# Editing a nanobody against an Agathobacter plasmid stabilization system protein

The starting nanobody lies across a largely helical face of its target, a plasmid stabilization system protein from Agathobacter. Its CDR2 covers a hydrophobic patch, arginines from all three CDRs meet acidic side chains, and the framework adds contacts alongside.

Target sequence: MKYNVDISPDAKKELNNYISGAMEFGSESVSKILDAFDECICILETTPNAGFDKLKYIPAKYKVIHLWKHYWMIFQIYEDEHCVKIDYVIDDRQNYGRFVH

Starting design: QVQLVESGGGLVQAGGSLRLSCTASGYDFEIRYMAWYRQAPGKERELVAAIIRLGRIVYADSVKGRFTISRDNTKNTVSLQMDSLKPEDTAVYYCNARVRDIITGRRSRFWGQGTQVTVSS

All structures and binding effects here are computed predictions rather than measurements. Numbering is sequential along each chain, and residues belong to the nanobody unless marked as the target's.

## Arg32 to His and Ile57 to Glu

Problem: How does this pair of edits affect the starting design?

Solution: The mutant is expected to be a stronger binder and becomes the working design. His32 replaces a salt bridge to target Asp38 with a hydrogen bond and removes a positive charge near target Lys2. Glu57 only grazes target Asn16. Reduced repulsion may help, but neither edit is tested alone.

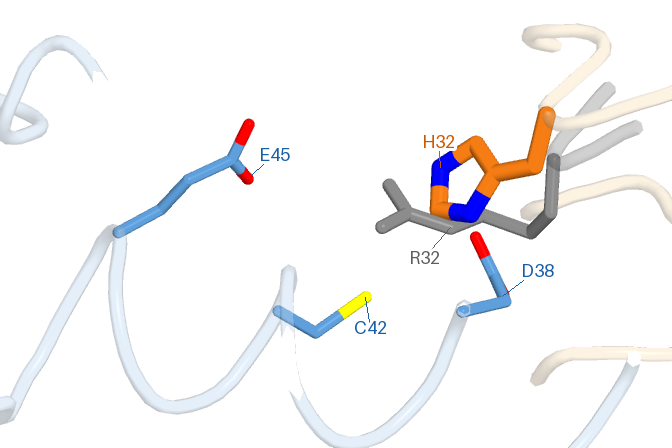
Arg32 to His beside target Asp38, Cys42 and Glu45, with the old side chain gray, the new one orange and target residues blue. Here and below, any dashes link polar atoms that lie close in one sampled model; the discussion ignores those that don't recur across predictions.

## Tyr59 to Asn and Arg109 to Tyr

Problem: What happens when CDR2 loses a tyrosine and CDR3 gains one?

Solution: A much weaker binder is expected, so both edits are dropped. Tyr109 hydrogen-bonds to target Asp35 where arginine forms a salt bridge. Position 59 hardly reaches target Met23 either way, making the lost charge pair the likelier cause.

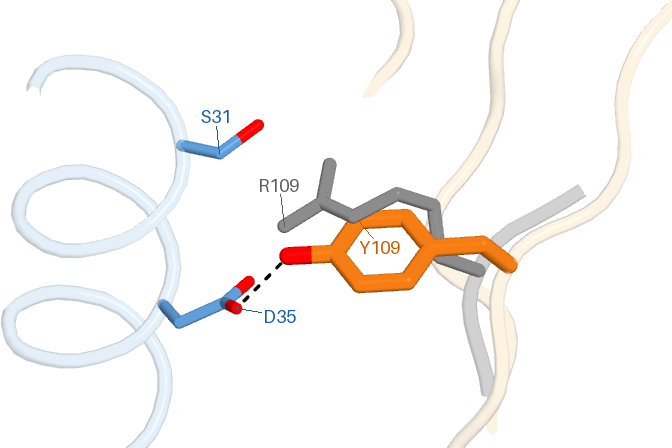
Arg109 to Tyr beside target Ser31 and Asp35.

## Arg56 to Phe

Problem: What does an aromatic ring do in place of this charge?

Solution: This mutant is expected to be a stronger binder, and Phe56 is kept. Arg56 hydrogen-bonds to target Asn16 but sits against the positive target Lys12. Phenylalanine nestles among target Ile7, Lys12, Leu15, Asn16 and Phe37, probably relieving repulsion in a largely nonpolar pocket.

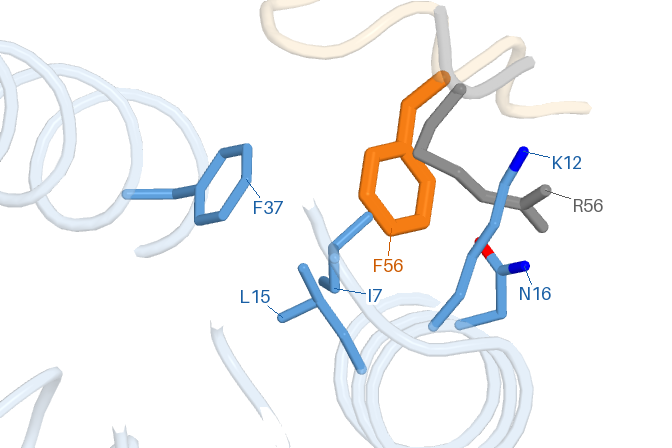
Arg56 to Phe among target Ile7, Lys12, Leu15, Asn16 and Phe37.

## Phe56 to Trp

Problem: Does ring size matter here?

Solution: Predicted binding is about the same, so Phe56 stays. Tryptophan gives up target Ile7, reaches target Ile19 and Leu34, and hydrogen-bonds to target Asn16. The pocket appears to accept extra bulk without rewarding it.

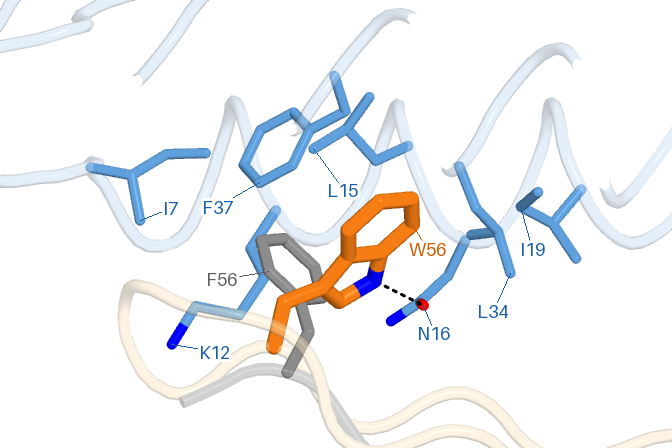
Phe56 to Trp among target Ile7, Lys12, Asn16, Ile19 and Leu34.

## Ile52 to Thr

Problem: How does a smaller, polar side chain fare?

Solution: A comparable binder is expected, and the working design is unchanged. Threonine keeps target Phe37 but loses target Leu34. Elsewhere, His32 leaves target Asp38 while Arg100 pairs with target Glu39, so losses and gains may cancel.

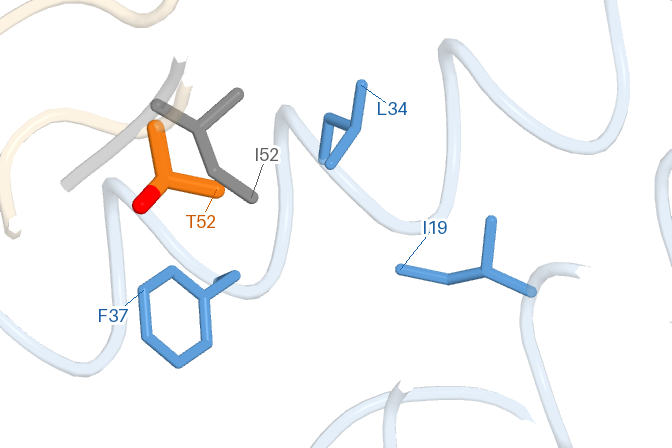
Ile52 to Thr near target Ile19, Leu34 and Phe37.

## Arg98 to Gly

Problem: What follows from removing this side chain?

Solution: Expected binding hardly moves, and the edit is set aside. Both Arg98 and Arg109 lose their salt bridges to target Asp35, whose backbone gains a hydrogen bond from Arg107. Arg98 thus seems dispensable despite its charge pairing.

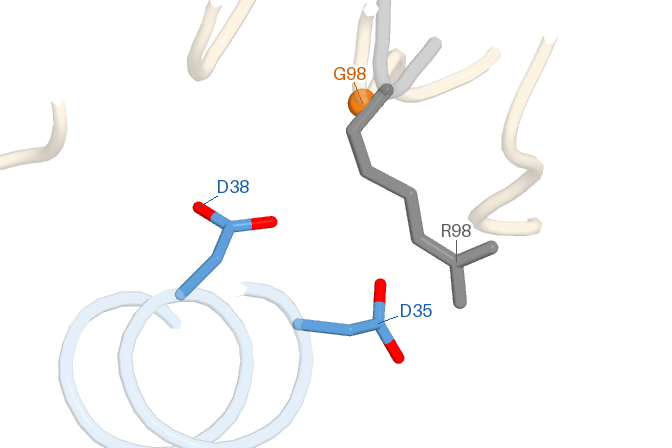
Arg98 to Gly near target Asp35 and Asp38.

## Tyr33 to Asp and Phe56 to Gly

Problem: What if two interface rings go at once?

Solution: The mutant is expected to bind about as well, and is not adopted. Asp33 loses tyrosine's contacts with target Asp35 and Asp38, and Gly56 vacates its pocket. Val58 gains packing against target Met23, but the contacts do not explain why so much loss is tolerated.

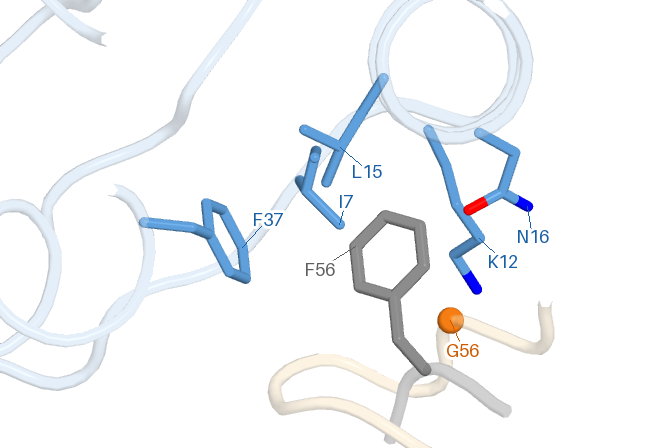
Phe56 to Gly among target Ile7, Lys12, Leu15, Asn16 and Phe37.

## Leu54 to Trp, Phe56 to Ser and Arg107 to His

Problem: How does redistributing CDR2 bulk combine with replacing a CDR3 arginine?

Solution: The result is expected to be a far weaker binder and is discarded. Trp54 retains leucine's partners and adds target Asp6 and Lys12, Ser56 trades packing for a hydrogen bond to target Asn16, and His107 loses the salt bridge to target Glu39. Any of the three could contribute.

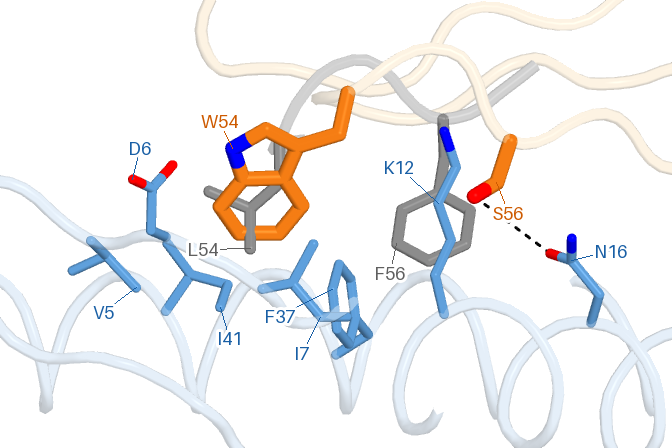
Leu54 to Trp and Phe56 to Ser near target Asp6, Ile7, Lys12, Asn16 and Phe37.

## Tyr33 to His, Ile52 to Thr and Arg98 to Asn

Problem: What comes of placing a smaller polar residue in each CDR?

Solution: A stronger binder is expected, and all three edits enter the working design. His33 hydrogen-bonds to target Asp38 instead of target Asp35, while Thr52 keeps target Phe37. Asn98 replaces a salt bridge with hydrogen bonds to target Ser31 and Asp35. Since Thr52 alone is neutral, the gain plausibly comes from the other two edits or from the combination.

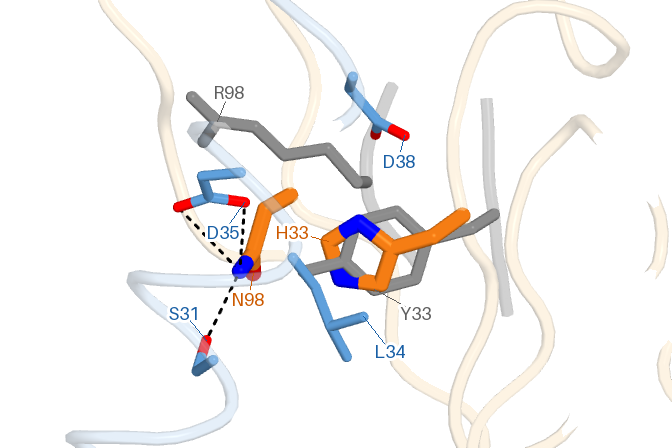
Tyr33 to His and Arg98 to Asn beside target Ser31, Leu34, Asp35 and Asp38.

## His32 to Leu

Problem: How does a nonpolar residue behave here?

Solution: This mutant is expected to be a much weaker binder, so His32 remains. Histidine only brushes target Asp38, and leucine has no lasting contact. However, the nanobody shifts, and His33 loses its backbone hydrogen bond to target Asp38. Position 32 may help seat the loop.

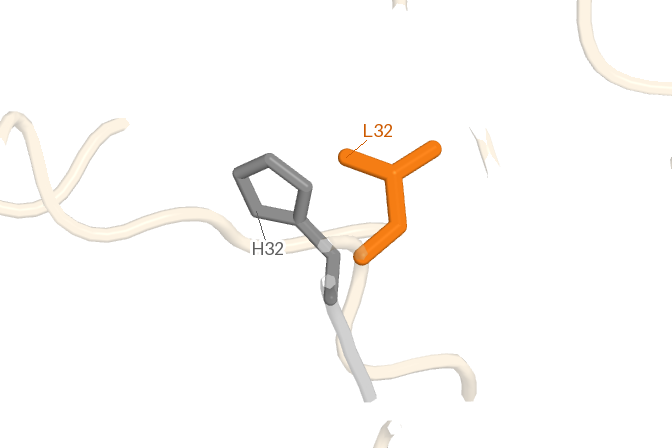
His32 to Leu, with the old binder overlaid on the new pose and no target residue near enough to draw.

## His32 to Asn and Gly55 to Met

Problem: What about an amide at 32 and a long side chain at 55?

Solution: No real change in binding is predicted, and neither edit is kept. Asn32 skims target Asp38 as histidine does, and position 55 still has no stable partner. Polarity may matter more than the ring at 32.

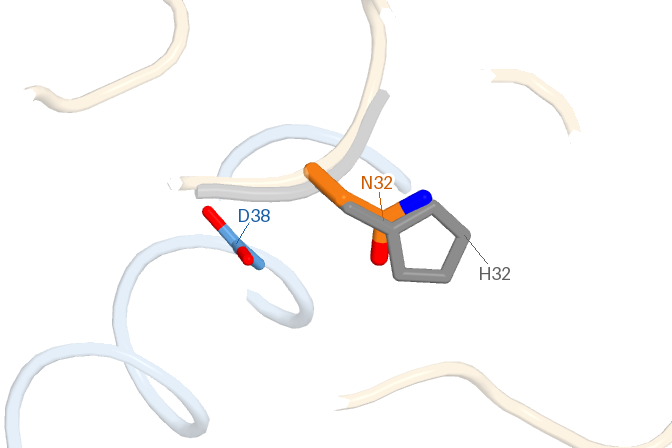
His32 to Asn beside target Asp38.

## Thr52 to Leu, Leu54 to Trp and Arg107 to Tyr

Problem: How does the interface respond to more hydrophobic bulk?

Solution: The mutant is expected to be a weaker binder and is dropped. Leu52 adds target Leu34, and Trp54 adds target Val5 and Asp6. Tyr107 rests on target Glu39, which loses its salt bridges to both Arg107 and Arg100. The added packing apparently fails to compensate.

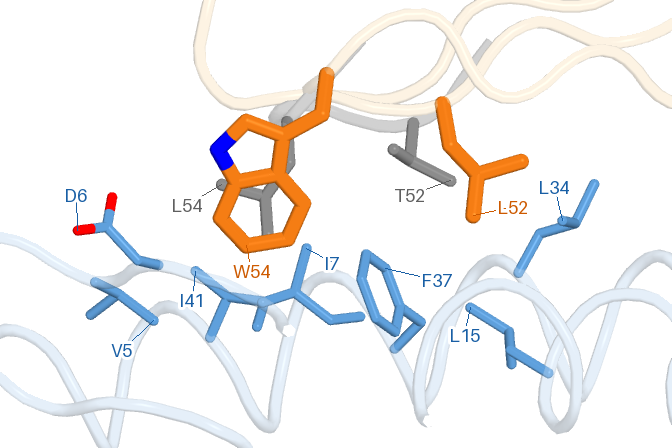
Leu54 to Trp and Thr52 to Leu near target Val5, Asp6, Leu34, Phe37 and Ile41.

## Thr52 to Ile, Arg53 to Glu and Asn98 to Gln

Problem: What does a charge reversal do alongside two modest enlargements?

Solution: A far weaker binder is expected, leaving the working design as it is. Arg53 pairs with target Glu45, whereas Glu53 puts a negative charge near target Asp38 and Glu45. Ile52 regains target Leu34, and Gln98 loses the hydrogen bond to target Ser31. Repulsion is the likeliest cause, though it is not isolated.

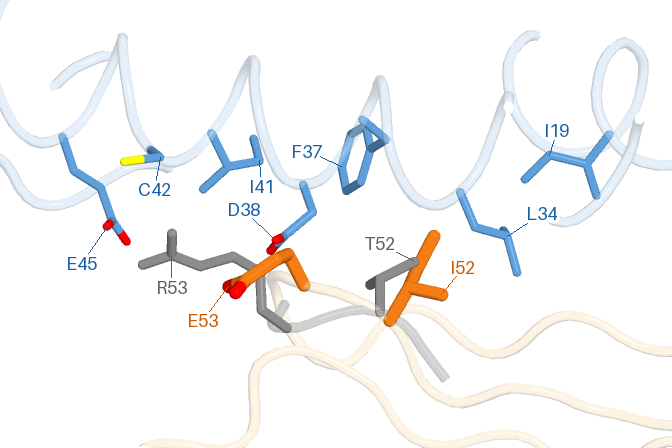
Arg53 to Glu and Thr52 to Ile near target Leu34, Phe37, Asp38, Ile41 and Glu45.

## Ile31 to Lys, Phe56 to Trp and Asn98 to Arg

Problem: What do two added positive charges and a larger ring bring?

Solution: Together they are expected to make a weaker binder, and none is retained. Arg98 forms salt bridges with target Glu28 and Asp35 but lies near target Lys32, while Lys31 approaches target Lys2. Trp56, neutral earlier, adds target Asn16, so suspicion falls on the like charges.

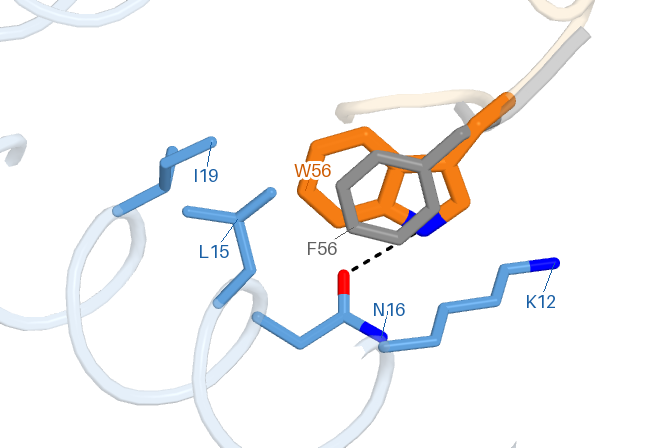
Phe56 to Trp beside target Lys12, Leu15, Asn16 and Ile19.

## His32 to Asn and Leu54 to Ile

Problem: Does different branching at 54 matter alongside Asn32?

Solution: An equivalent binder is expected, and the working design stands. Ile54 covers the same target Ile7, Phe37 and Ile41 as leucine, and Asn32 stays at the fringe of target Asp38. Similar size and chemistry seem sufficient.

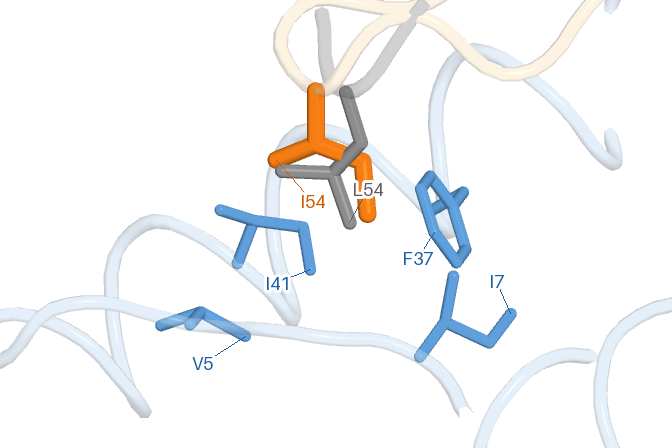
Leu54 to Ile among target Val5, Ile7, Phe37 and Ile41.

## Phe29 to Tyr and His32 to Asn

Problem: What is the effect of these two CDR1 edits?

Solution: Predicted binding stays level, so neither is carried forward. Position 29 remains off the interface, while Asn32 settles against target Asp38. Glu30 gains a salt bridge to target Lys2, perhaps offset by its nearness to target Glu45 and by lost CDR2 packing.

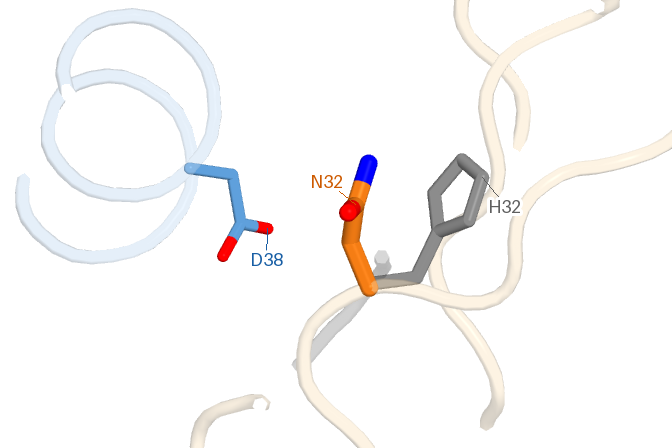
His32 to Asn next to target Asp38.

## Leu54 to Val and Asn98 to Ser

Problem: What happens when both side chains are shortened?

Solution: The mutant is expected to be a weaker binder and is not kept. Val54 holds target Phe37 but loses target Ile7 and Ile41. Ser98 still hydrogen-bonds to target Asp35 but misses target Ser31. Either may lack the necessary reach.

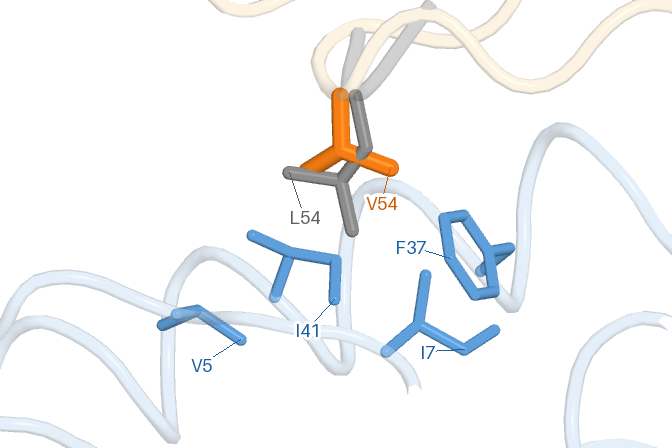
Leu54 to Val among target Val5, Ile7, Phe37 and Ile41.

## The final design

The best design carries Arg32 to His, Tyr33 to His, Ile52 to Thr, Arg56 to Phe, Ile57 to Glu and Arg98 to Asn. It is expected to be a much stronger binder than the start, with a confidently modelled interface.

Final sequence: QVQLVESGGGLVQAGGSLRLSCTASGYDFEIHHMAWYRQAPGKERELVAAITRLGFEVYADSVKGRFTISRDNTKNTVSLQMDSLKPEDTAVYYCNANVRDIITGRRSRFWGQGTQVTVSS

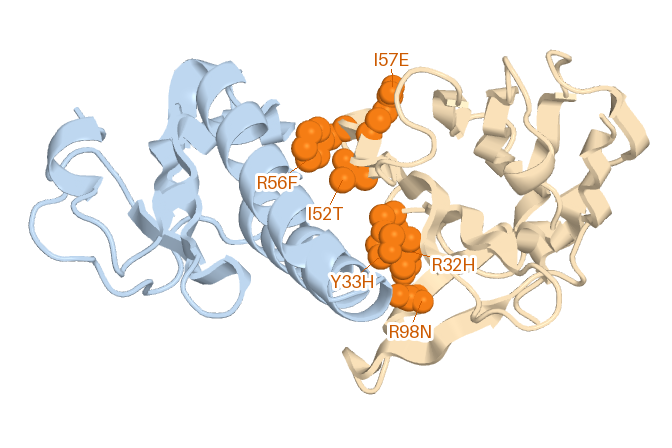
The final complex, with the target pale blue, the binder pale orange and side chains that differ from the start as orange spheres.

## What this target wants

On the hydrophobic patch, the predictions favor leucine or isoleucine at 54, against target Ile7, Phe37 and Ile41. Beside target Lys12 and Leu15, they favor phenylalanine or tryptophan over arginine at 56. Glycine is tolerated there in one combination, so shedding the charge may matter more than filling the pocket. Thr52, Val58 and Leu47 extend the packing.

Along the acidic helix, they favor His33 and Asn98 together as hydrogen-bonding partners, with arginines at 53, 100, 107 and 109 facing target Glu45, Glu39 and Glu28. Position 32 is best kept polar, as histidine or asparagine.

The clearest thing to avoid is leucine at 32. With less certainty, because these edits come in groups, the predictions also disfavor an acid at 53, tryptophan or valine at 54, replacing Arg107 or Arg109, and adding positive charges beside target Lys2 or Lys32.